Minibinder design against a ferric uptake regulator family protein

The site posed a mixed chemical problem. On this ferric uptake regulator family protein from Eubacteriales, a binder had to cover exposed leucine and tyrosine side chains while accommodating the lysines, arginine and aspartate around them. Burying such a surface displaces water, leaving polar groups in need of new partners. All structures here were modeled, and every binding effect is a prediction drawn from them, not a measurement.

Target sequence: MNNGKQYNTKQREMIFRCISSQGGEYVTIKQIAEYLEGRNLKVGLTTIYRTIDKLIAEGKIASVSIDGIKGKCYRFIANSHDKESFPLKCEECGRLVQIKCPELGHLYDHLREEHKVQVDSEKIMFYGICDKCK

Starting binder, 92 residues: NEEDVKISKESREEMVEDFEYQLEEIEELAARHGVSEAFKEEIKELRKSIKELAEMRKKVTDDKEIEQFAVKAEQIEDALRRLARKVKRAAQ

Predicted complex (target, then binder):
């Protein structure tokens, strides 16, 4: 429907803003829905998922399954190719910590060359104990 | 803007799980407030619709079937919203 095109544009902008405004944090579908509702936008779940799939296809966000969190989470993909950073989910406090590690580039090269795999760096998640819980 | 992105397999799986979770929350609310019998048939019909959607998820092979999935998903979402409102009113 013609309404769908105009409606999708405004809804797409707000959904993207919800995800991109989190400073690299991950957001759930529930958080996206609550964000829209707080701005008086009643957006159906089907529309949210269609928008998310489009944003993923455009390379603007990524999805990931995080152990201990029900369902998929989504995060903003910065235009920078910061392949040397990864999130760590702390198993003690549950916090997501962004860690910069220059050695990841070498690891990706090794995996590509020796194991014939290409890692999707935007979907990497490490699990462990953060610095504040040691 | 002019191209519709089809709902991915991953998103279709997530939608079914989300609907199942929502119905479970409605059932718990109704049970907690002693109004389960008032909504028994509506809950049963909605559970059946969600199960049918889950089966569609397994069989989707083309764009027409993806759109049929989306239409049914929207109907289920609307029904879940209406049921949640009715249960909340009865619980007050």
């Amino acid at each position: 429907m013609n309404n769908g095109k105009q409606y999708n544009t405004k809804q797409r902008e707000m959904i993207f803003r919800c995800i991109s405004s989190q400073g690299g944090e991950y957001v759930t579908i529930k958080q996206i829905a609550e964000y829209l509702e707080g701005r008086n936008l009643k957006v159906g779940l089907t529309t949210i998922y269609r928008t998310i799939d489009k944003l993923i296809a455009e390379g603007k966000i990524a999805s990931v399954s995080i152990d201990g969190i029900k369902g998929k989470c989504y995060r903003f993909i910065a235009n920078s190719h910061d392949k040397e950073s990864f999130p760590l989910k702390c198993e003690e406090c549950g916090r997501l910590v962004q860690i910069k590690c220059p050695e990841l580039g070498h690891l990706y090269d090794h995996l590509r060359e020796e194991h014939k795999v290409q890692v999707d760096s935007e979907k990497i998640m490490f699990y462990g104990i953060c610095d504040k819980c040691k | 803007n002019e191209e519709d992105v089809k709902i991915s397999k991953e998103s279709r799986e997530e939608m079914v799980e989300d609907f199942e979770y929502q119905l479970e929350e409605i059932e718990e609310l109704a049970a907690r407030h002693g109004v389960s019998e008032a909504f028994k048939e509506e809950i049963k019909e909605l559970r059946k619709s969600i199960k049918e959607l889950a089966e569609m998820r397994k069989k989707v092979t083309d764009d027409k079937e993806i759109e049929q999935f989306a239409v049914k998903a929207e109907q289920i979402e609307d029904a879940l919203r209406r049921l949640a409102r009715k249960v909340k009113r009865a619980a007050q």

The binder faced the target with its N-terminal loop and helices 1 and 3. Each mutant was built on the best design so far, called the baseline.

1. The sequence containing proline in place of Glu2, valine in place of Ile7, lysine in place of Glu10 and methionine in place of Glu14 was predicted to bind more loosely, and was dropped. It could not be placed reliably on the target. In helix 1, Glu10 had formed a salt bridge with target Lys72 and Glu14 had hydrogen-bonded to that lysine's backbone, so removing both acids was a plausible cause.

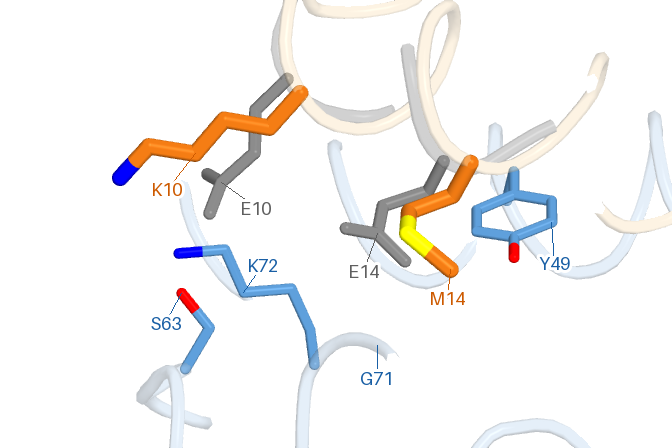
Methionine in place of Glu14 and lysine in place of Glu10 near target Tyr49, Ser63, Gly71 and Lys72, with old side chains gray, new ones orange and target residues blue. Dashes in these pictures mark polar contacts in a single prediction; the discussion ignores those that don't recur across predictions.

2. With glutamine in place of Asp18 and serine in place of Glu77, the binder's hold was predicted to tighten, and this mutant became the baseline. Position 18, in helix 1, left target Leu45, which binder Met15 now reached. Ser77, in helix 3, still touched Leu45 but lacked the glutamate's hydrogen bond to its backbone. Taking charge away from a leucine may have helped, though neither mutation was tested alone.

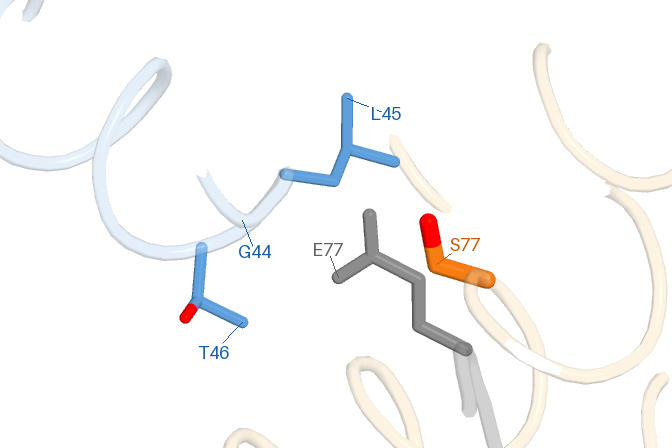
Serine in place of Glu77, with target Gly44, Leu45 and Thr46.

3. The modeled complex suggested that aspartate in place of Glu14 tightened binding, and the mutation was carried forward. The shorter acid kept the hydrogen bond to the backbone of target Lys72, gave up contact with Gly71 and gained a hydrogen bond to Tyr49. With the charge unchanged and nothing else mutated, the gain probably came from a better-positioned carboxylate.

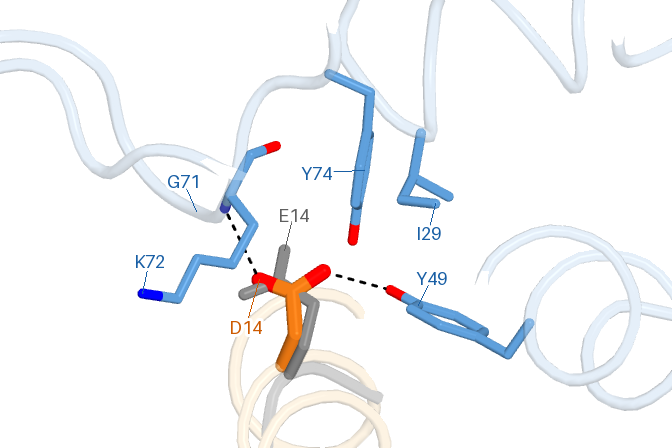
Aspartate in place of Glu14, with target Ile29, Tyr49, Gly71, Lys72 and Tyr74.

4. When arginine in place of Glu2, phenylalanine in place of Glu10, alanine in place of Ser11 and serine in place of Asp14 were applied, binding was expected to weaken sharply. The mutant had no dependable pose and was discarded. Binder Glu10, Ser11 and Asp14 had hydrogen-bonded to target Ser63, Asp53 and Tyr49, respectively, and phenylalanine and alanine side chains cannot replace such bonds.

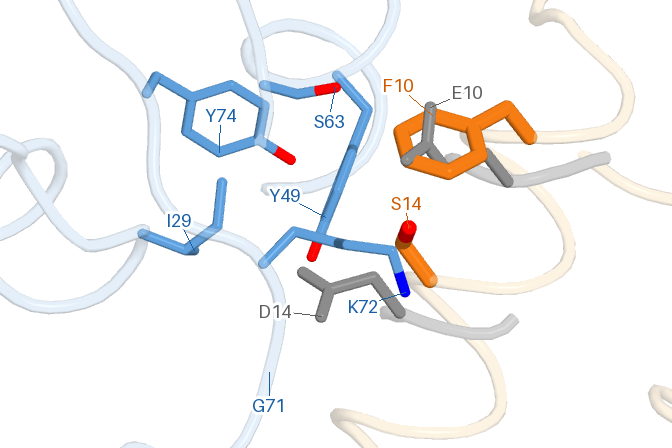
Serine in place of Asp14 and phenylalanine in place of Glu10, with target Ile29, Tyr49, Ser63, Gly71, Lys72 and Tyr74.

5. Against the baseline, leucine in place of Lys6 and glutamine in place of Met15 greatly lowered predicted affinity, and neither was kept. Position 6 only grazed the target either way. Met15 had lain against target Leu45, Thr46 and Tyr49, whereas glutamine hydrogen-bonded to Thr46 and left Leu45. Binder Glu74 also lost its hold on target Gly44 and the Leu45 backbone. The new bond apparently did not repay the lost nonpolar contact.

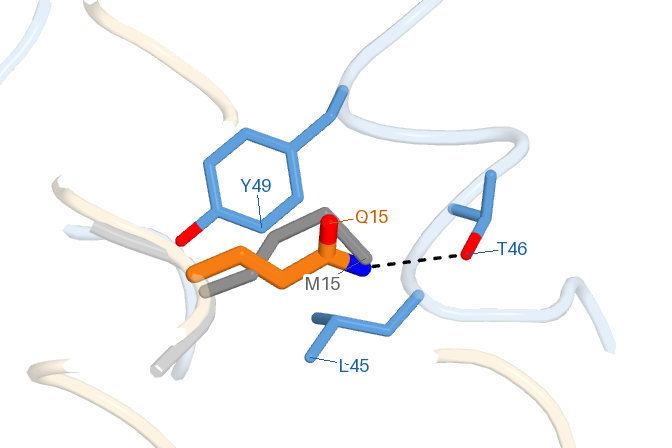
Glutamine in place of Met15, with target Leu45, Thr46 and Tyr49.

6. The sequence containing leucine in place of Ile7, phenylalanine in place of Tyr21, aspartate in place of Glu74 and glutamate in place of Ser77 was predicted to bind more tightly, and became the baseline. In the loop, Leu7 traded target Thr46 for Tyr49 while staying against Arg50, and Phe21 remained on target Lys70. Asp74 kept a hydrogen bond to target Thr46, and the restored Glu77 took over bonding to the Leu45 backbone from position 74. The two acids may have divided the work well, but no mutation was isolated.

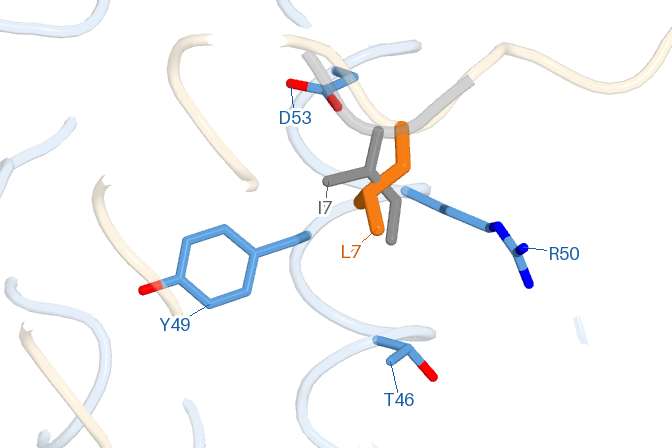
Leucine in place of Ile7, with target Thr46, Tyr49, Arg50 and Asp53.

7. With serine in place of Asp14, isoleucine in place of Phe19, leucine in place of Gln22 and tyrosine in place of Ala70, the predicted hold loosened, so the baseline stood. Ser14 still bonded to target Tyr49 but lost Lys72. Ile19 stayed on target Leu45, Leu22 only brushed it, and Tyr70 settled against Thr46 and Arg50. Binder Arg81 and Arg85 came close to target Lys42, so charge repulsion may have added to the cost.

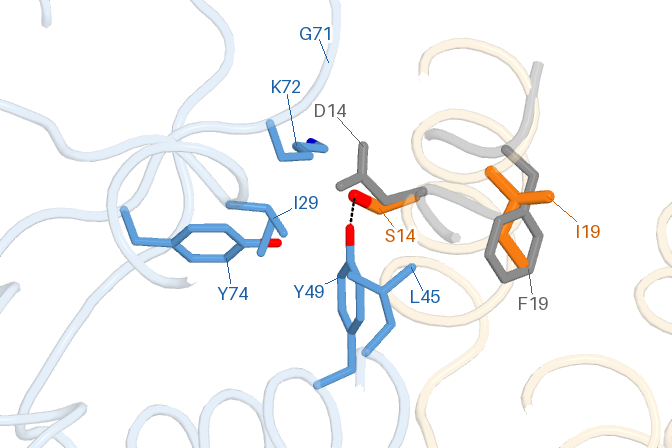
Serine in place of Asp14 and isoleucine in place of Phe19, with target Ile29, Leu45, Tyr49, Gly71, Lys72 and Tyr74.

8. The modeled complex suggested that tyrosine in place of Met15 and isoleucine in place of Glu77 loosened binding greatly, and both were dropped. Tyr15 kept methionine's partners and added hydrogen bonding to target Thr46. Ile77 touched target Leu45 but lost Gly44 and the backbone hydrogen bond. Since an earlier baseline had managed with serine at 77, that lost bond was probably only part of the explanation.

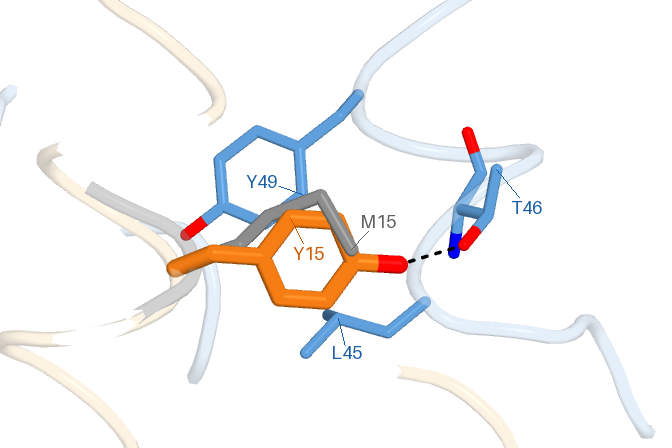
Tyrosine in place of Met15, with target Leu45, Thr46 and Tyr49.

9. When proline in place of Lys6 and histidine in place of Glu67 were applied, binding was expected to persist about unchanged, and the baseline was retained. Pro6 only skimmed target Asp53, as lysine had. Helix 3 lost the salt bridge from Glu67 to target Arg50, while binder Glu2 gained a hydrogen bond to target Asn8. The bridge appeared dispensable, as pairs exposed to water often are.

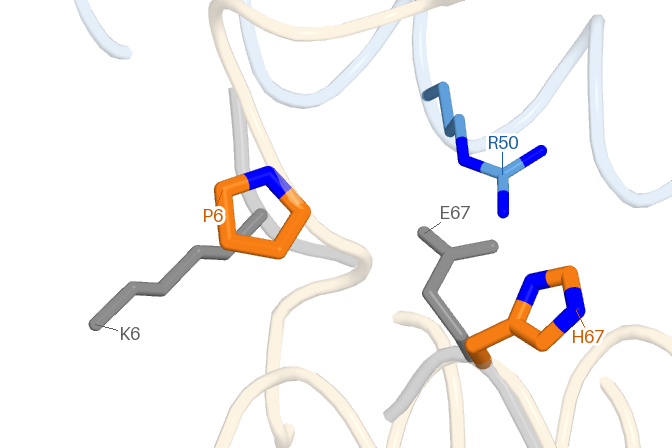
Histidine in place of Glu67 and proline in place of Lys6, with target Arg50.

10. Relative to the baseline, glycine in place of Val5, methionine in place of Phe21, tryptophan in place of Glu67 and aspartate in place of Glu77 left predicted affinity about level, and none was adopted. Gly5 exchanged contact with target Asp53 and Lys54 for a backbone hydrogen bond to Arg50, which Trp67 did not engage. Met21 stayed on target Lys70, Asp77 preserved the bond to the Leu45 backbone, and binder Arg81 bonded to the backbone of target Val43. Gains and losses may have balanced.

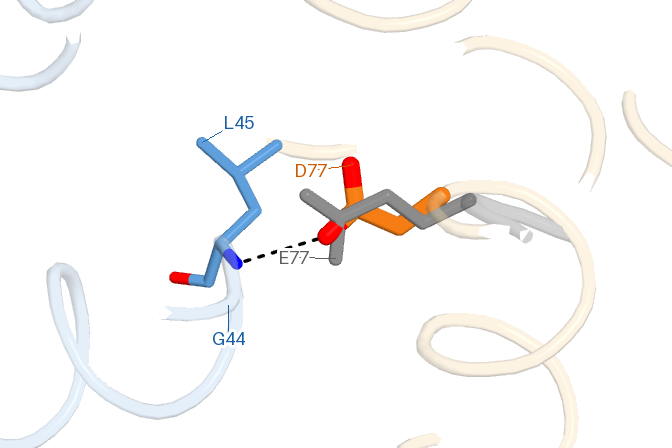
Aspartate in place of Glu77, with target Gly44 and Leu45.

11. The sequence containing arginine in place of Glu2, phenylalanine in place of both Leu7 and Ala73, and valine in place of Glu77 was predicted to bind more loosely, and was set aside. Both rings reached target Thr46, and binder Asp4 paired with target Lys54. However, Val77 lost the bond to the target Leu45 backbone, and binder Met15, Phe19 and Glu67 lost target Thr46, Leu45 and Arg50, respectively. The added bulk may have displaced existing contacts.

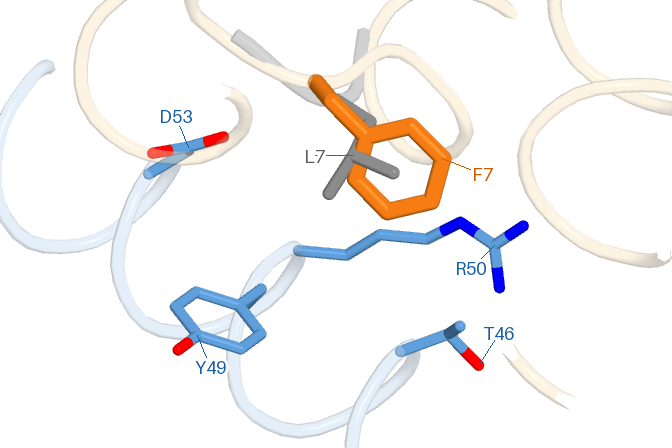
Phenylalanine in place of Leu7, with target Thr46, Tyr49, Arg50 and Asp53.

12. With leucine in place of Phe21, the predicted hold stayed about the same, and phenylalanine was retained. Leucine rested against target Lys70, as tyrosine, phenylalanine and methionine had. A lysine's hydrocarbon stem can accept various nonpolar neighbors, so an aromatic ring seemed unnecessary.

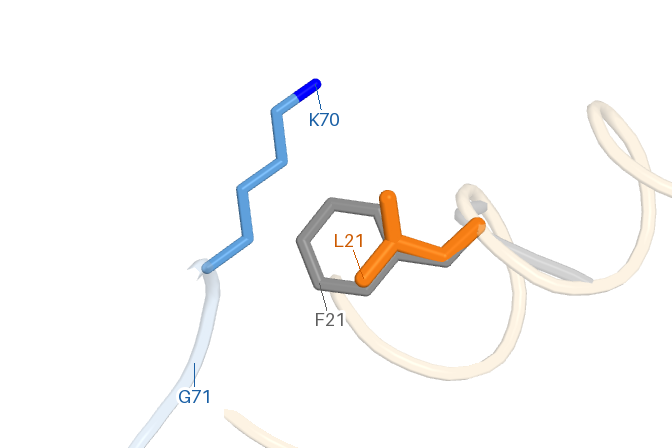
Leucine in place of Phe21, with target Lys70 and Gly71.

13. The modeled complex suggested that glutamine in place of Glu2 and isoleucine in place of Ala70 made little difference to binding, so the baseline stood. Position 2 lost a marginal contact with target Lys5. Ile70 met target Thr46 more fully than alanine had, while the bridge from binder Glu67 to target Arg50 again disappeared without evident penalty.

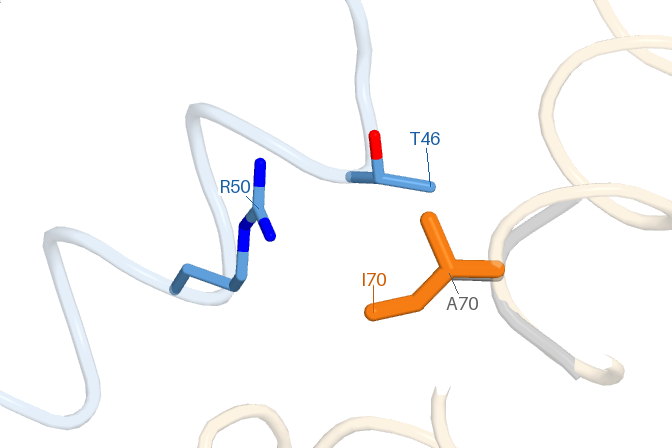
Isoleucine in place of Ala70, with target Thr46 and Arg50.

14. When aspartate in place of both Glu2 and Glu67, asparagine in place of Ser11 and leucine in place of Glu24 were applied, binding was expected to weaken greatly, and the mutant was discarded. Asn11 and Asp67 kept their predecessors' contacts. Leu24 gave up a salt bridge to target Lys70, and binder Glu10 lost its hydrogen bond to target Ser63. These losses may have mattered, but did not clearly explain so large a drop.

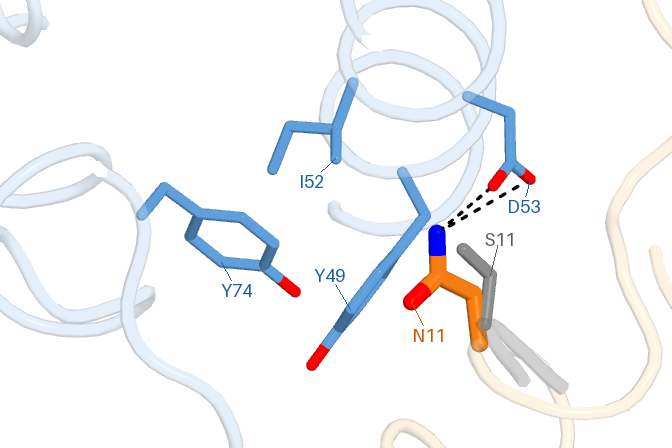
Asparagine in place of Ser11, with target Tyr49, Ile52, Asp53 and Tyr74.

15. Compared with the baseline, aspartate in place of Glu25 kept predicted affinity about level, and was not adopted. This helix 1 glutamate had only brushed target Lys30, so the shorter acid had little to lose by falling out of reach.

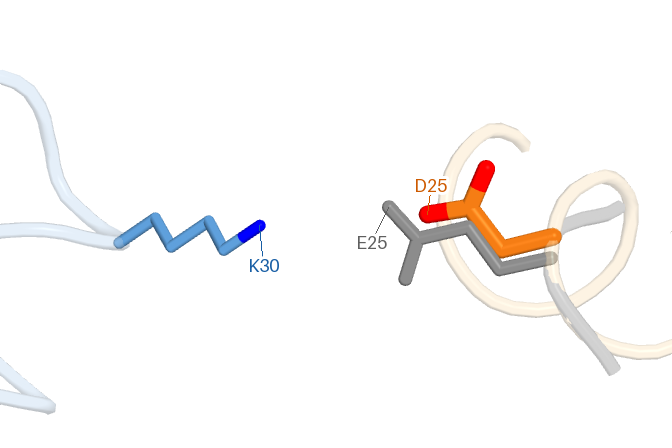
Aspartate in place of Glu25, with target Lys30.

16. The sequence containing glutamate in place of Asp14, arginine in place of Gln18, leucine in place of Ala73 and glutamine in place of Glu77 was predicted to bind far more loosely, and was dropped. No trustworthy pose emerged. It reversed the favorable shortening at 14 and put a positive charge where Gln18 had met target Ile29, near the target's lysines. Either could have contributed, as could the helix 3 mutations.

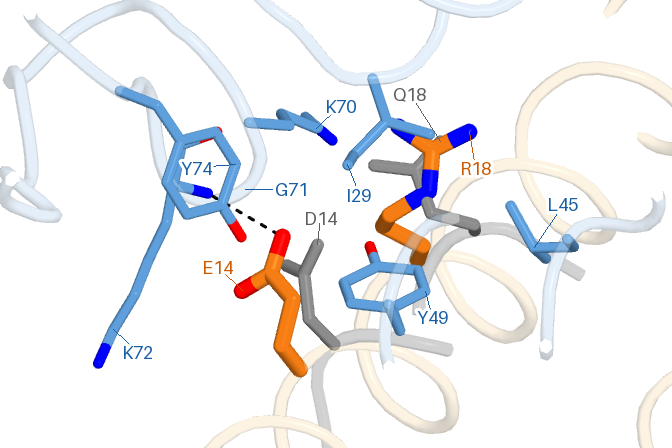
Glutamate in place of Asp14 and arginine in place of Gln18, with target Ile29, Leu45, Tyr49, Lys70, Gly71, Lys72 and Tyr74.

17. With histidine in place of Ser8, asparagine in place of Phe21, glycine in place of Ala70 and isoleucine in place of Asp74, the predicted hold loosened sharply, and the baseline stood. The mutant's placement was uncertain. Ser8 had bonded to target Asp53 through both side chain and backbone, and Asp74 to target Thr46. Disturbing those bonds was a plausible cause, and glycine can also destabilize a helix.

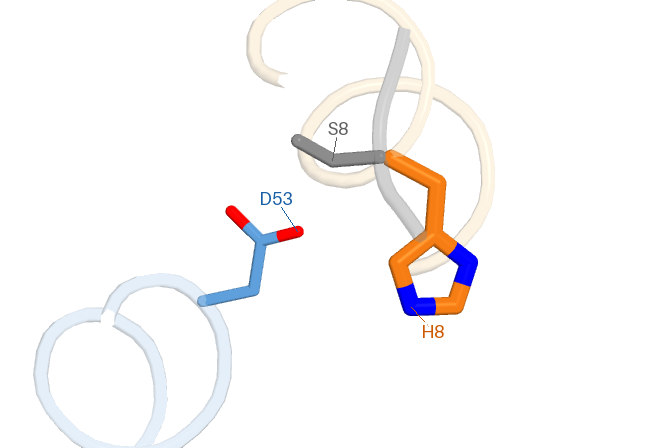
Histidine in place of Ser8, laid onto the baseline's pose, with target Asp53.

18. The modeled complex suggested that glutamate in place of Asp4 left binding essentially unchanged, and aspartate was retained. Neither acid made lasting contact with the target from this loop position, which probably explained the indifference.

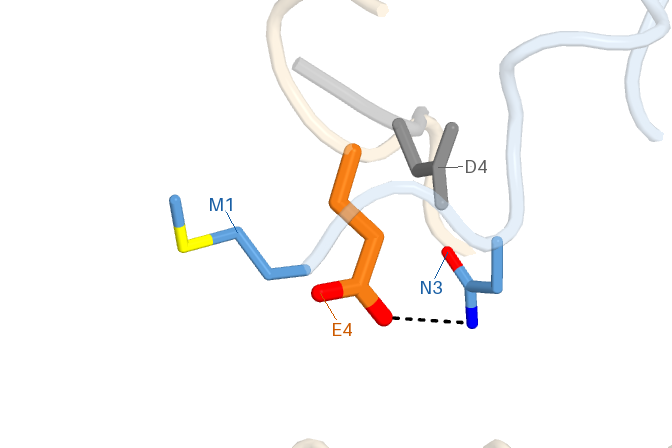
Glutamate in place of Asp4, with target Met1 and Asn3.

The best design was mutant 6, with a confidently modeled interface and far better predicted binding than the start. It carried Leu7, Asp14, Gln18, Phe21 and Asp74, with position 77 back at its original glutamate.

Final sequence: NEEDVKLSKESREDMVEQFEFQLEEIEELAARHGVSEAFKEEIKELRKSIKELAEMRKKVTDDKEIEQFAVKADQIEDALRRLARKVKRAAQ

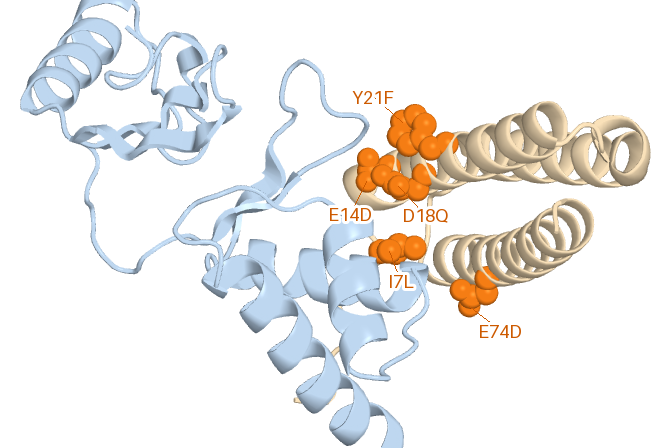
The whole final complex, with the target pale blue, the binder pale orange and side chains that differ from the start as orange spheres.

The predictions favored nonpolar cover for target Leu45 and Tyr49, supplied by binder Leu7, Met15 and Phe19, with short polar groups around it. The clearest preference was aspartate over glutamate at binder position 14, bonding to target Tyr49 and the Lys72 backbone. Less direct evidence supported serines at binder positions 8 and 11 for target Asp53, a neutral glutamine at 18 by target Ile29, and acids at 10, 24, 74 and 77 for target Lys72, Lys70, Thr46 and the Leu45 backbone. Position 21 accepted several nonpolar side chains, and the Glu67 salt bridge seemed optional.

The predictions argued against replacing binder Met15 with glutamine or tyrosine, putting branched nonpolar residues at 77, enlarging Ala73, or adding positive charge near the target's lysines. Each of these warnings came from mutants with several mutations, so none was established alone.